Designing a nanobody against a bacterial DUF5615 domain-containing protein

The target was a bacterial DUF5615 domain-containing protein.

Target sequence: MTIRLYLDEDVRPLLATVLRSRGYDVLTAAEAGRTGEPDLNQLEYAASEGRAFVTHNIRDFQRLAKEYGQQGLRHGGIVFAPQMPFKDLLRLTLRMLSQVGEEAFQDRVEWLTRFHG

Starting nanobody, numbered sequentially along the chain: QVQLVESGGGLAQAGGSLRLSCAASGRTLSSYNVAWFRQPPGKEREFVAAGFWLSGSTYYADSVKGRFTISRDNAKNTVYLQMNSLKPEDTAVYYCAAGNTLQVRRAESYDYWGQGTQVTVSS

Computed backbone of the complex, before any changes:
Amino acid sequence: MTIRLYLDEDVRPLLATVLRSRGYDVLTAAEAGRTGEPDLNQLEYAASEGRAFVTHNIRDFQRLAKEYGQQGLRHGGIVFAPQMPFKDLLRLTLRMLSQVGEEAFQDRVEWLTRFHG
Amino acid sequence: QVQLVESGGGLAQAGGSLRLSCAASGRTLSSYNVAWFRQPPGKEREFVAAGFWLSGSTYYADSVKGRFTISRDNAKNTVYLQMNSLKPEDTAVYYCAAGNTLQVRRAESYDYWGQGTQVTVSS
């Protein structure tokens, strides 16, 4: 199974559009009706749906991941994406999706730049 | 270790209400996500409701949404399931579960389970 994604509200919606045109399962915070909700609620929702959470808001989510991580927390995966040109965002996300399956990505916390060529 | 004991089950008429309790001992539930699952007669165990300890958010199976409410009382180290507008299809053994998981609908993600309490809803 490929990774199913949940995109934080600060991630460009065009990413979801292009990834879906390639057959990937992607949901945005806006599509879920959760725009403006606290960062914690976004992460909890993504995990409850079995989706990996993609965010540009690295500091806040590193703090949350540390807080839950001391408890051995299980989740669908978290992807930290620095701000970058859309072409790079898309290329790295496609590379990640091609290299790692959904089961293998459970509980992982990764920087998107790890998938640089 | 955490020990969980469910109570409050029993016989109800359709349209009635019951409140289930899940009391924890050994450790506090204040840092665990907690869920209710149920196993109807002859069927697989299924997700009912969950509560997130950090945010306080709740999540429900579609079949119980609007009728059941999960809540917690950290002072009593207890989680509740208020079941209103009961239907015969709600008949099941109800279990509470606790774990360090955000994958709250997955039974396999929970470390601690109660023994279950029977709920029977007659038509």

All structures and binding effects described here were inferred by computation rather than observed in experiments.

The first candidate was Leu54Phe + Thr101Val + Arg105Gly + Asp111Asn. In the binder's CDR2 loop, Leu54 lay against target Leu40 and Tyr68. In CDR3, Thr101 grazed target Leu73 and Arg74, while Arg105 and Asp111 formed salt bridges with target Glu49 and Arg74, respectively. The candidate scored far below the starting design, which remained the current lead. No reliable bound structure emerged. Removing both charged partners may have contributed, although the four mutations could not be judged separately.

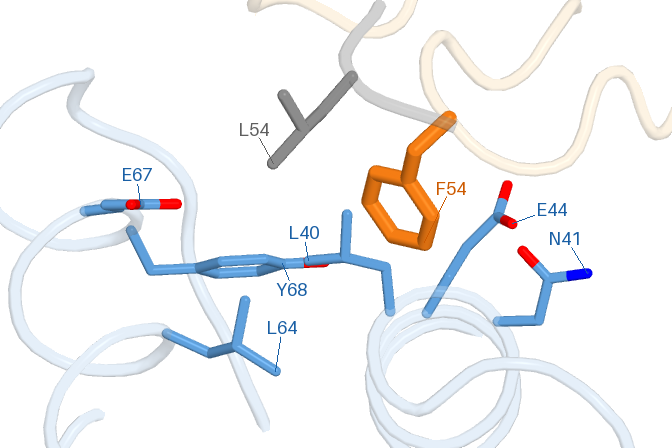
Leu54Phe is shown near target Leu40, Glu67 and Tyr68, with the old side chain gray, the new one orange and target residues blue. Each close-up shows one of several predicted models, with close polar atoms joined by dashes; the description keeps to bonds found in a majority of the models.

Phe52Ile changed a CDR2 residue that rested on Glu44 in a target helix. This mutation was computed to be strongly unfavorable and was dropped. Ile52 still touched target Glu44, and some contacts appeared elsewhere, but binder Leu102 lost its packing against target Tyr68 and His75. A flat aromatic ring may have supported the neighboring CDR3 contacts better than a shorter, branched side chain could.

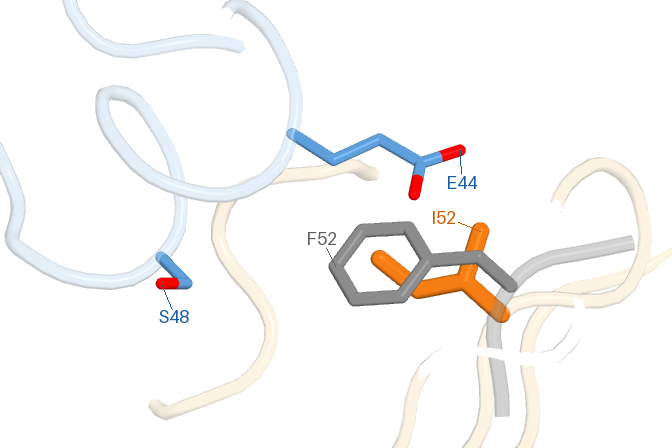
Phe52Ile is shown with target Glu44 and Ser48.

Thr101Tyr + Gln103Thr altered two CDR3 positions. Thr101 made only light contact with the target, whereas Gln103 lay against target His75 and hydrogen-bonded to target Gln106. The result was a much poorer predicted binder than the current lead and had no dependable docking position. Tyrosine may have crowded position 101, or threonine may have been too short to reach the partners of Gln103.

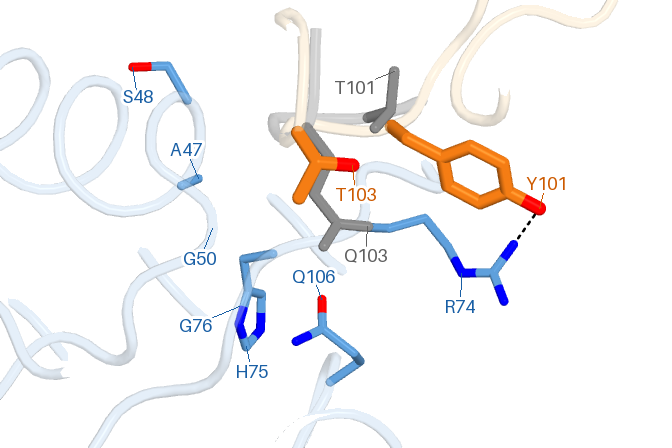
Thr101Tyr + Gln103Thr is shown near target Arg74, His75 and Gln106.

The next candidate was Phe52Tyr + Leu54Phe + Ser55Thr + Arg105His. The three original CDR2 residues covered target Leu40, Glu44 and Tyr68, with Ser55 hydrogen-bonding to Glu44, and binder Arg105 paired with target Glu49. It scored far below the current lead, and its placement on the target was uncertain. Histidine is short and mostly uncharged at neutral pH, so it may have been a poor partner for Glu49. Added bulk in CDR2 was another possible cause.

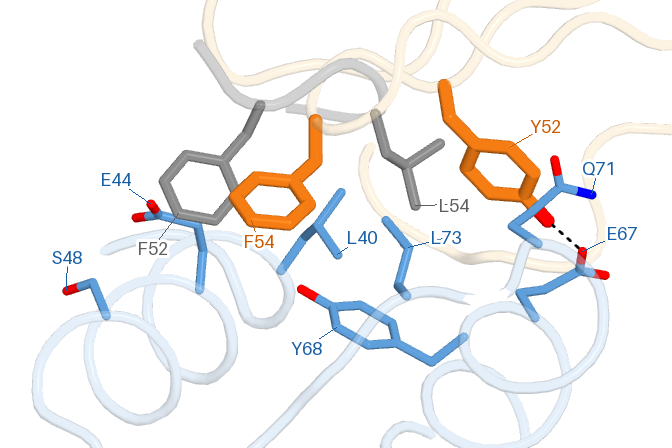
Leu54Phe and Phe52Tyr are shown near target Leu40, Glu44, Ser48 and Tyr68.

Gln103Leu replaced the CDR3 glutamine that touched target His75 and hydrogen-bonded to target Gln106. It was computed to be favorable, and this candidate became the current lead. Leu103 packed against target Ala47, Arg74 and His75, and binder Val104 gained contact with target Ser48. The glutamine's hydrogen bond disappeared, as did the salt bridge from binder Asp111 to target Arg74 in this model. Covering the alanine and the histidine ring with a nonpolar side chain probably outweighed those losses. A residue that makes a hydrogen bond is not necessarily the best fit for its surroundings.

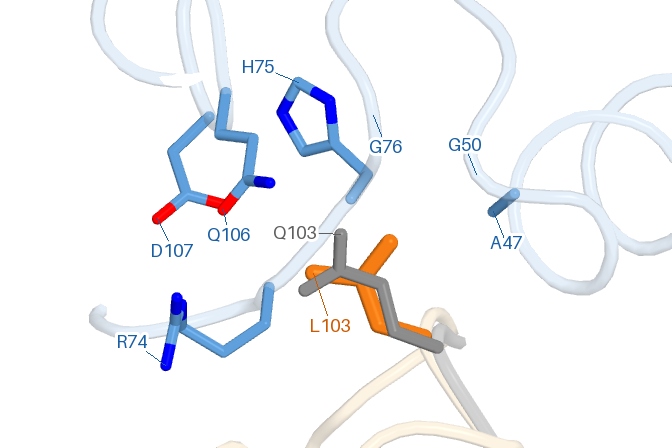
Gln103Leu is shown with target Ala47, Arg74, His75 and Gln106.

Leu103Tyr + Arg106Glu exchanged the new leucine, which sat on target Ala47, Arg74 and His75, and reversed the charge of a CDR3 arginine that only brushed target Gln106. The pair scored far below the current lead and gave no trustworthy complex. A rigid ring may not have fitted the leucine's space, though the charge reversal could also have been responsible.

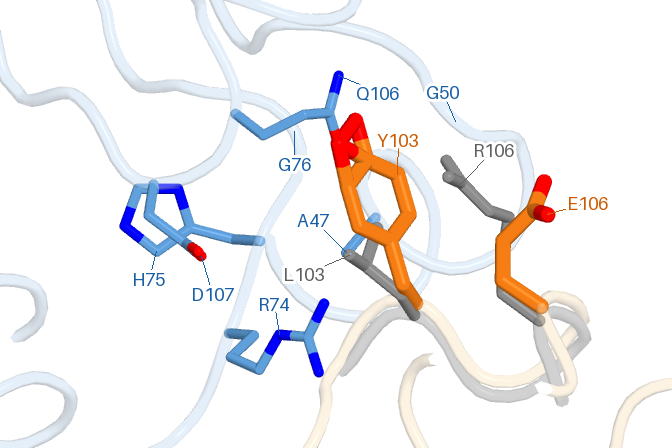
Leu103Tyr + Arg106Glu is shown near target Ala47, His75, Gln106 and Asp107.

Leu102Gln + Arg105Ser + Arg106Lys + Ser109Leu lay entirely within CDR3. Leu102 nestled among target Ala47, Tyr68, Leu73 and His75, and its backbone hydrogen-bonded to those of target Ser48 and Arg74. Arg105 engaged target Ser48 and Glu49, Arg106 skimmed target Gln106, and Ser109 touched target Arg74. The set was computed to be highly unfavorable, with no well-defined binding mode. Placing a polar amide in a largely hydrophobic pocket and removing a salt bridge were both plausible causes.

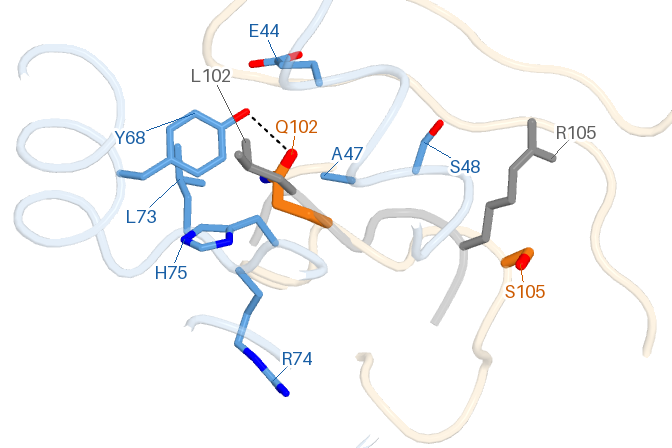
Leu102Gln and Arg105Ser are shown near target Ala47, Ser48, Tyr68, Leu73 and His75.

In Tyr59Phe + Leu102Val + Leu103Trp + Arg105Val, the CDR2 tyrosine had rested on target Tyr45 and Ser48, the two leucines had flanked target Ala47 and His75, and the arginine had paired with target Glu49. This was a far poorer predicted binder, and the model could not place it reliably. All four replacements were hydrophobic, but shape and charge presumably mattered too. Val102 may have underfilled its pocket, Trp103 may have been too large, and Val105 offered no positive charge.

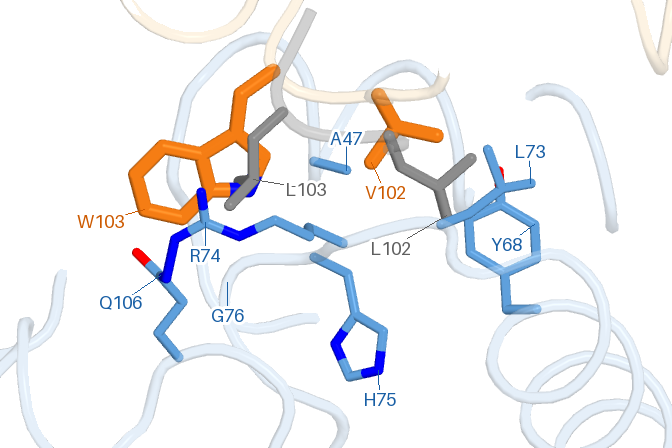
Leu102Val and Leu103Trp are shown near target Ala47, Tyr68, Leu73 and His75.

Phe52Tyr + Arg105Lys combined two conservative mutations. Phe52 lay on target Glu44, while Arg105 hydrogen-bonded to the backbone of target Ser48 and formed a salt bridge with target Glu49. The candidate scored above the current lead and replaced it, retaining Leu103. Tyr52 kept the packing on Glu44, added a hydrogen bond to its backbone and reached Ser48. Lys105 preserved the salt bridge and packed against Ser48, although binder Leu102 lost its backbone bond to that serine. Keeping the ring and the positive charge while adding a hydroxyl was a plausible recipe for the gain, but neither mutation was tested alone. Phe52Tyr had also appeared in an earlier low-scoring set, showing how little such a set says about any one member.

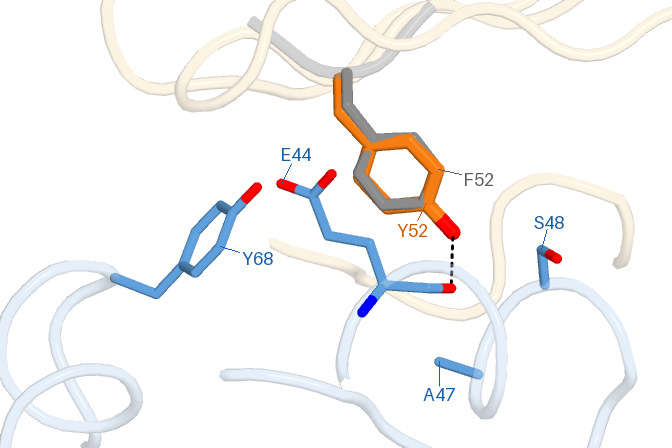
Phe52Tyr is shown with target Glu44, Ala47, Ser48 and Tyr68.

Ser109Glu + Tyr110Phe changed adjacent CDR3 residues. The backbone of Ser109 hydrogen-bonded to target Arg74, and Tyr110 had no persistent target contact. The candidate scored about level with the current lead and was not adopted. Glu109 formed a salt bridge with target Arg74 and a hydrogen bond with target Gln106, while Phe110 stayed clear of the target. Exposed polar groups must give up water to pair, which may explain why the new bonds brought no clear benefit.

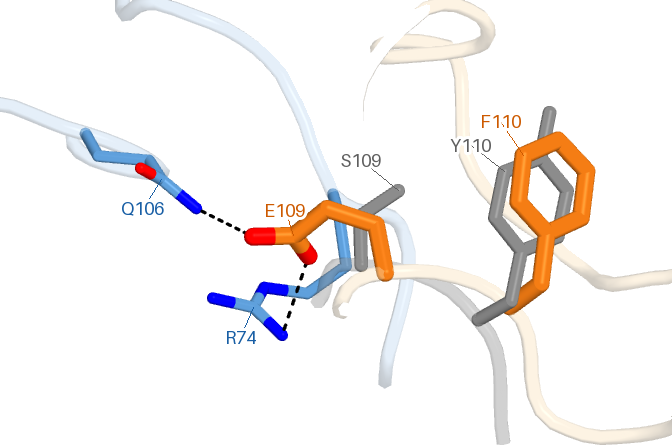
Ser109Glu + Tyr110Phe is shown with target Arg74 and Gln106.

Ser55Ile replaced the small CDR2 residue that touched target Leu40 and hydrogen-bonded to target Glu44. On its own, it made a much poorer predicted binder, for which no credible complex was found. Isoleucine cannot supply the side-chain hydrogen bond, and its branched bulk may have crowded the target helix.

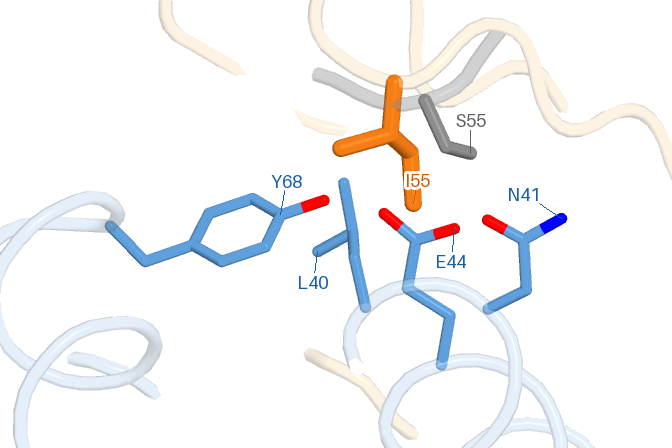
Ser55Ile, laid onto the earlier design's pose, is shown near target Leu40, Asn41 and Glu44.

Tyr110Phe was then tested alone, removing the hydroxyl from a binder residue with no lasting target contact. It was computed to be roughly neutral, and the current lead stood. Phe110 likewise made no regular contact, consistent with a position outside the interface.

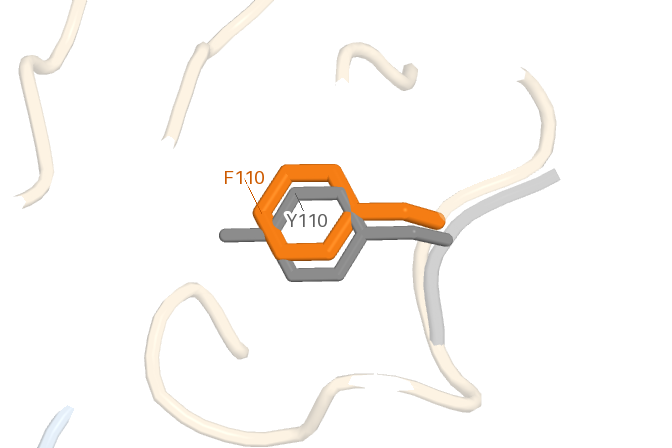
Tyr110Phe is shown with no target residue close enough to be drawn.

Trp53Arg + Ser109Glu changed the CDR2 tryptophan lying on target Tyr68 and the serine whose backbone bonded to target Arg74. This candidate scored about the same as the current lead, which was retained. Arg53 still packed against Tyr68 and also hydrogen-bonded to its backbone. Glu109 kept the backbone bond and again engaged target Arg74 and Gln106 through its side chain. Arginine's long chain and flat tip apparently could stand in for the tryptophan ring here.

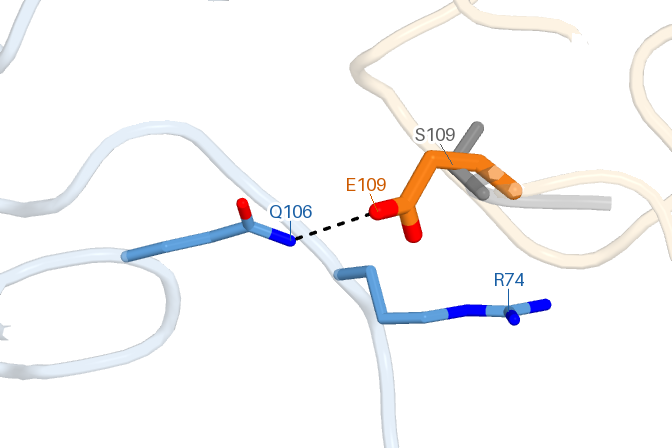
Ser109Glu is shown with target Arg74 and Gln106.

Leu103Met + Asp111Leu altered two CDR3 contacts. In the current lead, Leu103 touched target Ala47, Arg74, His75 and Gln106, and Asp111 again formed its salt bridge with target Arg74. The candidate was neither a better nor a poorer predicted binder and was set aside. Met103 kept the leucine's contacts except Gln106, while Leu111 had no consistent partner. This suggested that position 103 accepted another medium-sized nonpolar side chain and that the Asp111 salt bridge was dispensable.

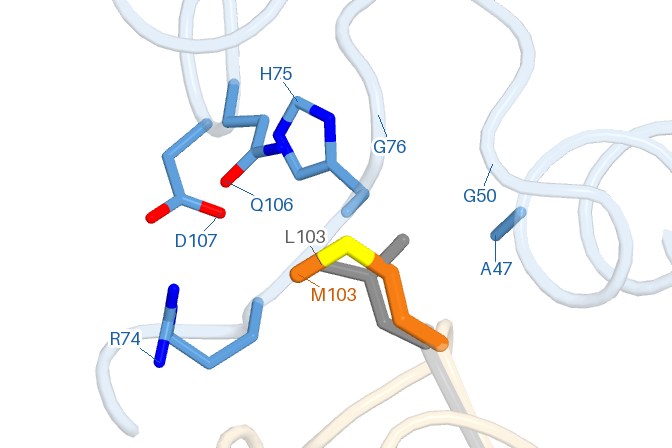
Leu103Met is shown with target Ala47, Arg74, His75 and Gln106.

Ser55Arg + Ser109Gln lengthened two binder serines, one beside target Leu40 and Glu44 and the other bonded through its backbone to target Arg74. The pair was computed to be very unfavorable and yielded no reliable pose. Position 109 had already accepted the similarly sized glutamate, so Arg55 was the likelier cause. Although arginine could in principle pair with Glu44, there may have been no room for it.

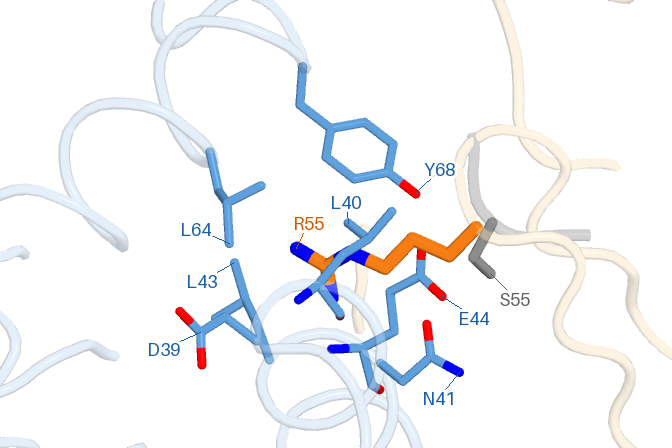
Ser55Arg, laid onto the earlier design's pose, is shown near target Asp39, Leu40 and Glu44.

Tyr52Arg + Trp53Gly removed two CDR2 rings, the first contacting target Glu44 and Ser48 and the second target Tyr68. The candidate scored far below the current lead, with its binding mode unresolved. Losing the ring at position 52 may have been costly, as it had seemed to be with isoleucine. Glycine at 53 also left no side chain for Tyr68 and could have loosened the loop.

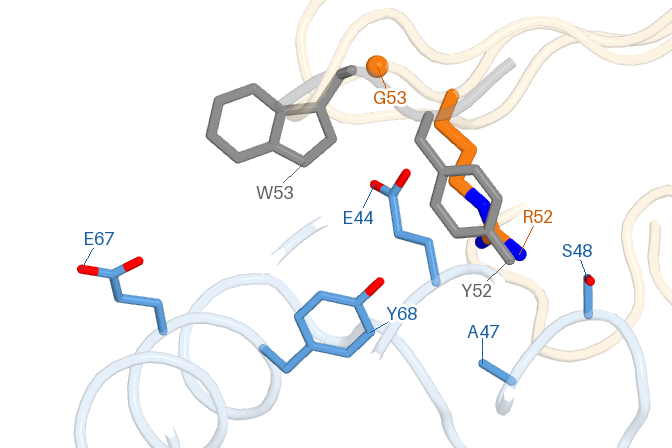
Tyr52Arg + Trp53Gly is shown near target Glu44, Ser48 and Tyr68.

Ser31Thr added a methyl group to a CDR1 residue that made no sustained contact with the target. Its computed effect was negligible, so the current lead was kept. Thr31 also stayed off the target. Binder Asn33 gained packing on target Tyr68, and binder Trp53 and Leu54 reached target Glu67, without any evident advantage.

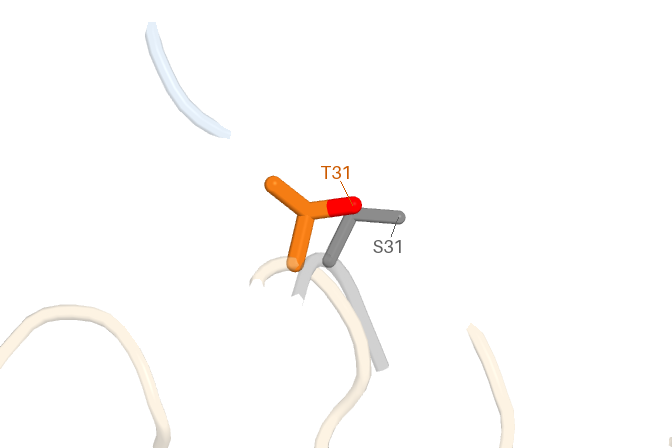
Ser31Thr is shown with no target residue near enough to be drawn.

Asn33Gln + Ser55Asn + Lys105Pro + Arg106Lys spanned all three binding loops. Asn33 lightly touched target Tyr68, Ser55 contacted target Leu40 and Glu44, and Lys105 met target Ser48 and Glu49. Arg106 hydrogen-bonded to target Gln106 but lay near the like-charged target Arg4. The result was a far poorer predicted binder that could not be docked with confidence. Proline removed the charge facing Glu49 and may have distorted CDR3, while asparagine may have been too large for position 55.

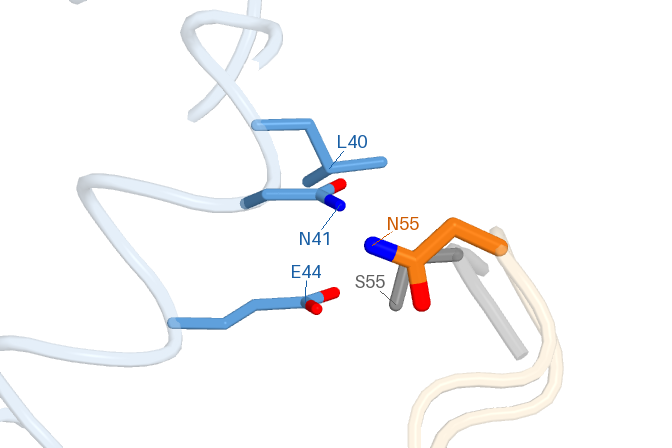
Ser55Asn, laid onto the earlier design's pose, is shown near target Leu40, Asn41 and Glu44.

Ser31Thr + Trp53Arg + Ser109Glu + Tyr110Phe brought together mutations from earlier candidates. Ser31 and Tyr110 lacked regular target contacts, Trp53 lay on target Tyr68, and the Ser109 backbone bonded to target Arg74. The combination scored above the current lead and took its place. Arg53 now hydrogen-bonded to target Gln71, Glu109 engaged target Arg74 and Gln106, and binder Asn100 gained a hydrogen bond to the backbone of target Gly72. Binder Leu102 and Leu103 lost contact with target Leu43 and Arg74, respectively. A fuller polar network along this target loop may have helped, but the contacts did not explain why mutations that had been neutral in smaller sets were favorable together.

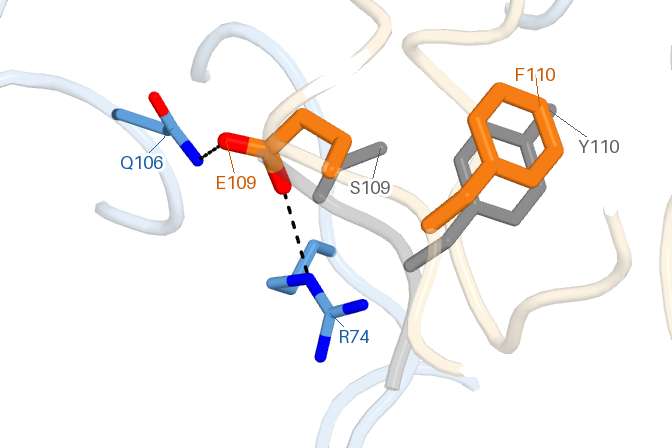
Ser109Glu and Tyr110Phe are shown with target Arg74 and Gln106.

That candidate was the best design overall. It carried Ser31Thr + Phe52Tyr + Trp53Arg + Gln103Leu + Arg105Lys + Ser109Glu + Tyr110Phe, had a confidently modelled interface, and was a far better predicted binder than the starting nanobody.

Final sequence: QVQLVESGGGLAQAGGSLRLSCAASGRTLSTYNVAWFRQPPGKEREFVAAGYRLSGSTYYADSVKGRFTISRDNAKNTVYLQMNSLKPEDTAVYYCAAGNTLLVKRAEEFDYWGQGTQVTVSS

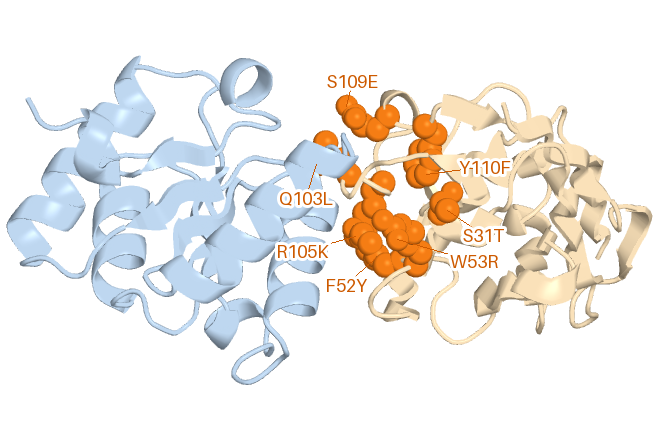
The whole final complex is shown with the target pale blue, the binder pale orange and the side chains that differ from the start as orange spheres.

The predictions favored a binder that covered the target helix from Leu40 to Glu49 and followed the target loop around Arg74. At the center, binder Leu102 sat among target Ala47, Tyr68, Leu73 and His75, while binder Asn100 and Leu102 made backbone hydrogen bonds with target Arg74. Binder position 103 favored a medium-sized nonpolar residue such as leucine or methionine. In CDR2, the preferred pattern was an aromatic ring at 52, with tyrosine able to bond to the target Glu44 backbone, leucine at 54 against target Leu40, and a small serine at 55 bonding to target Glu44. Around this core, the best design placed Lys105 against target Glu49, Glu109 against target Arg74 and Gln106, and Arg53 against target Gln71. Binder positions 31, 110 and 111 tolerated the changes tried in small sets.

The predictions argued most directly against isoleucine at binder position 52 or 55. Every candidate that enlarged Ser55, replaced Leu102, put a ring at 54 or 103, or gave up arginine or lysine at 105 also scored far lower. Most of those carried several mutations, so these features were reasons for caution rather than individually established causes.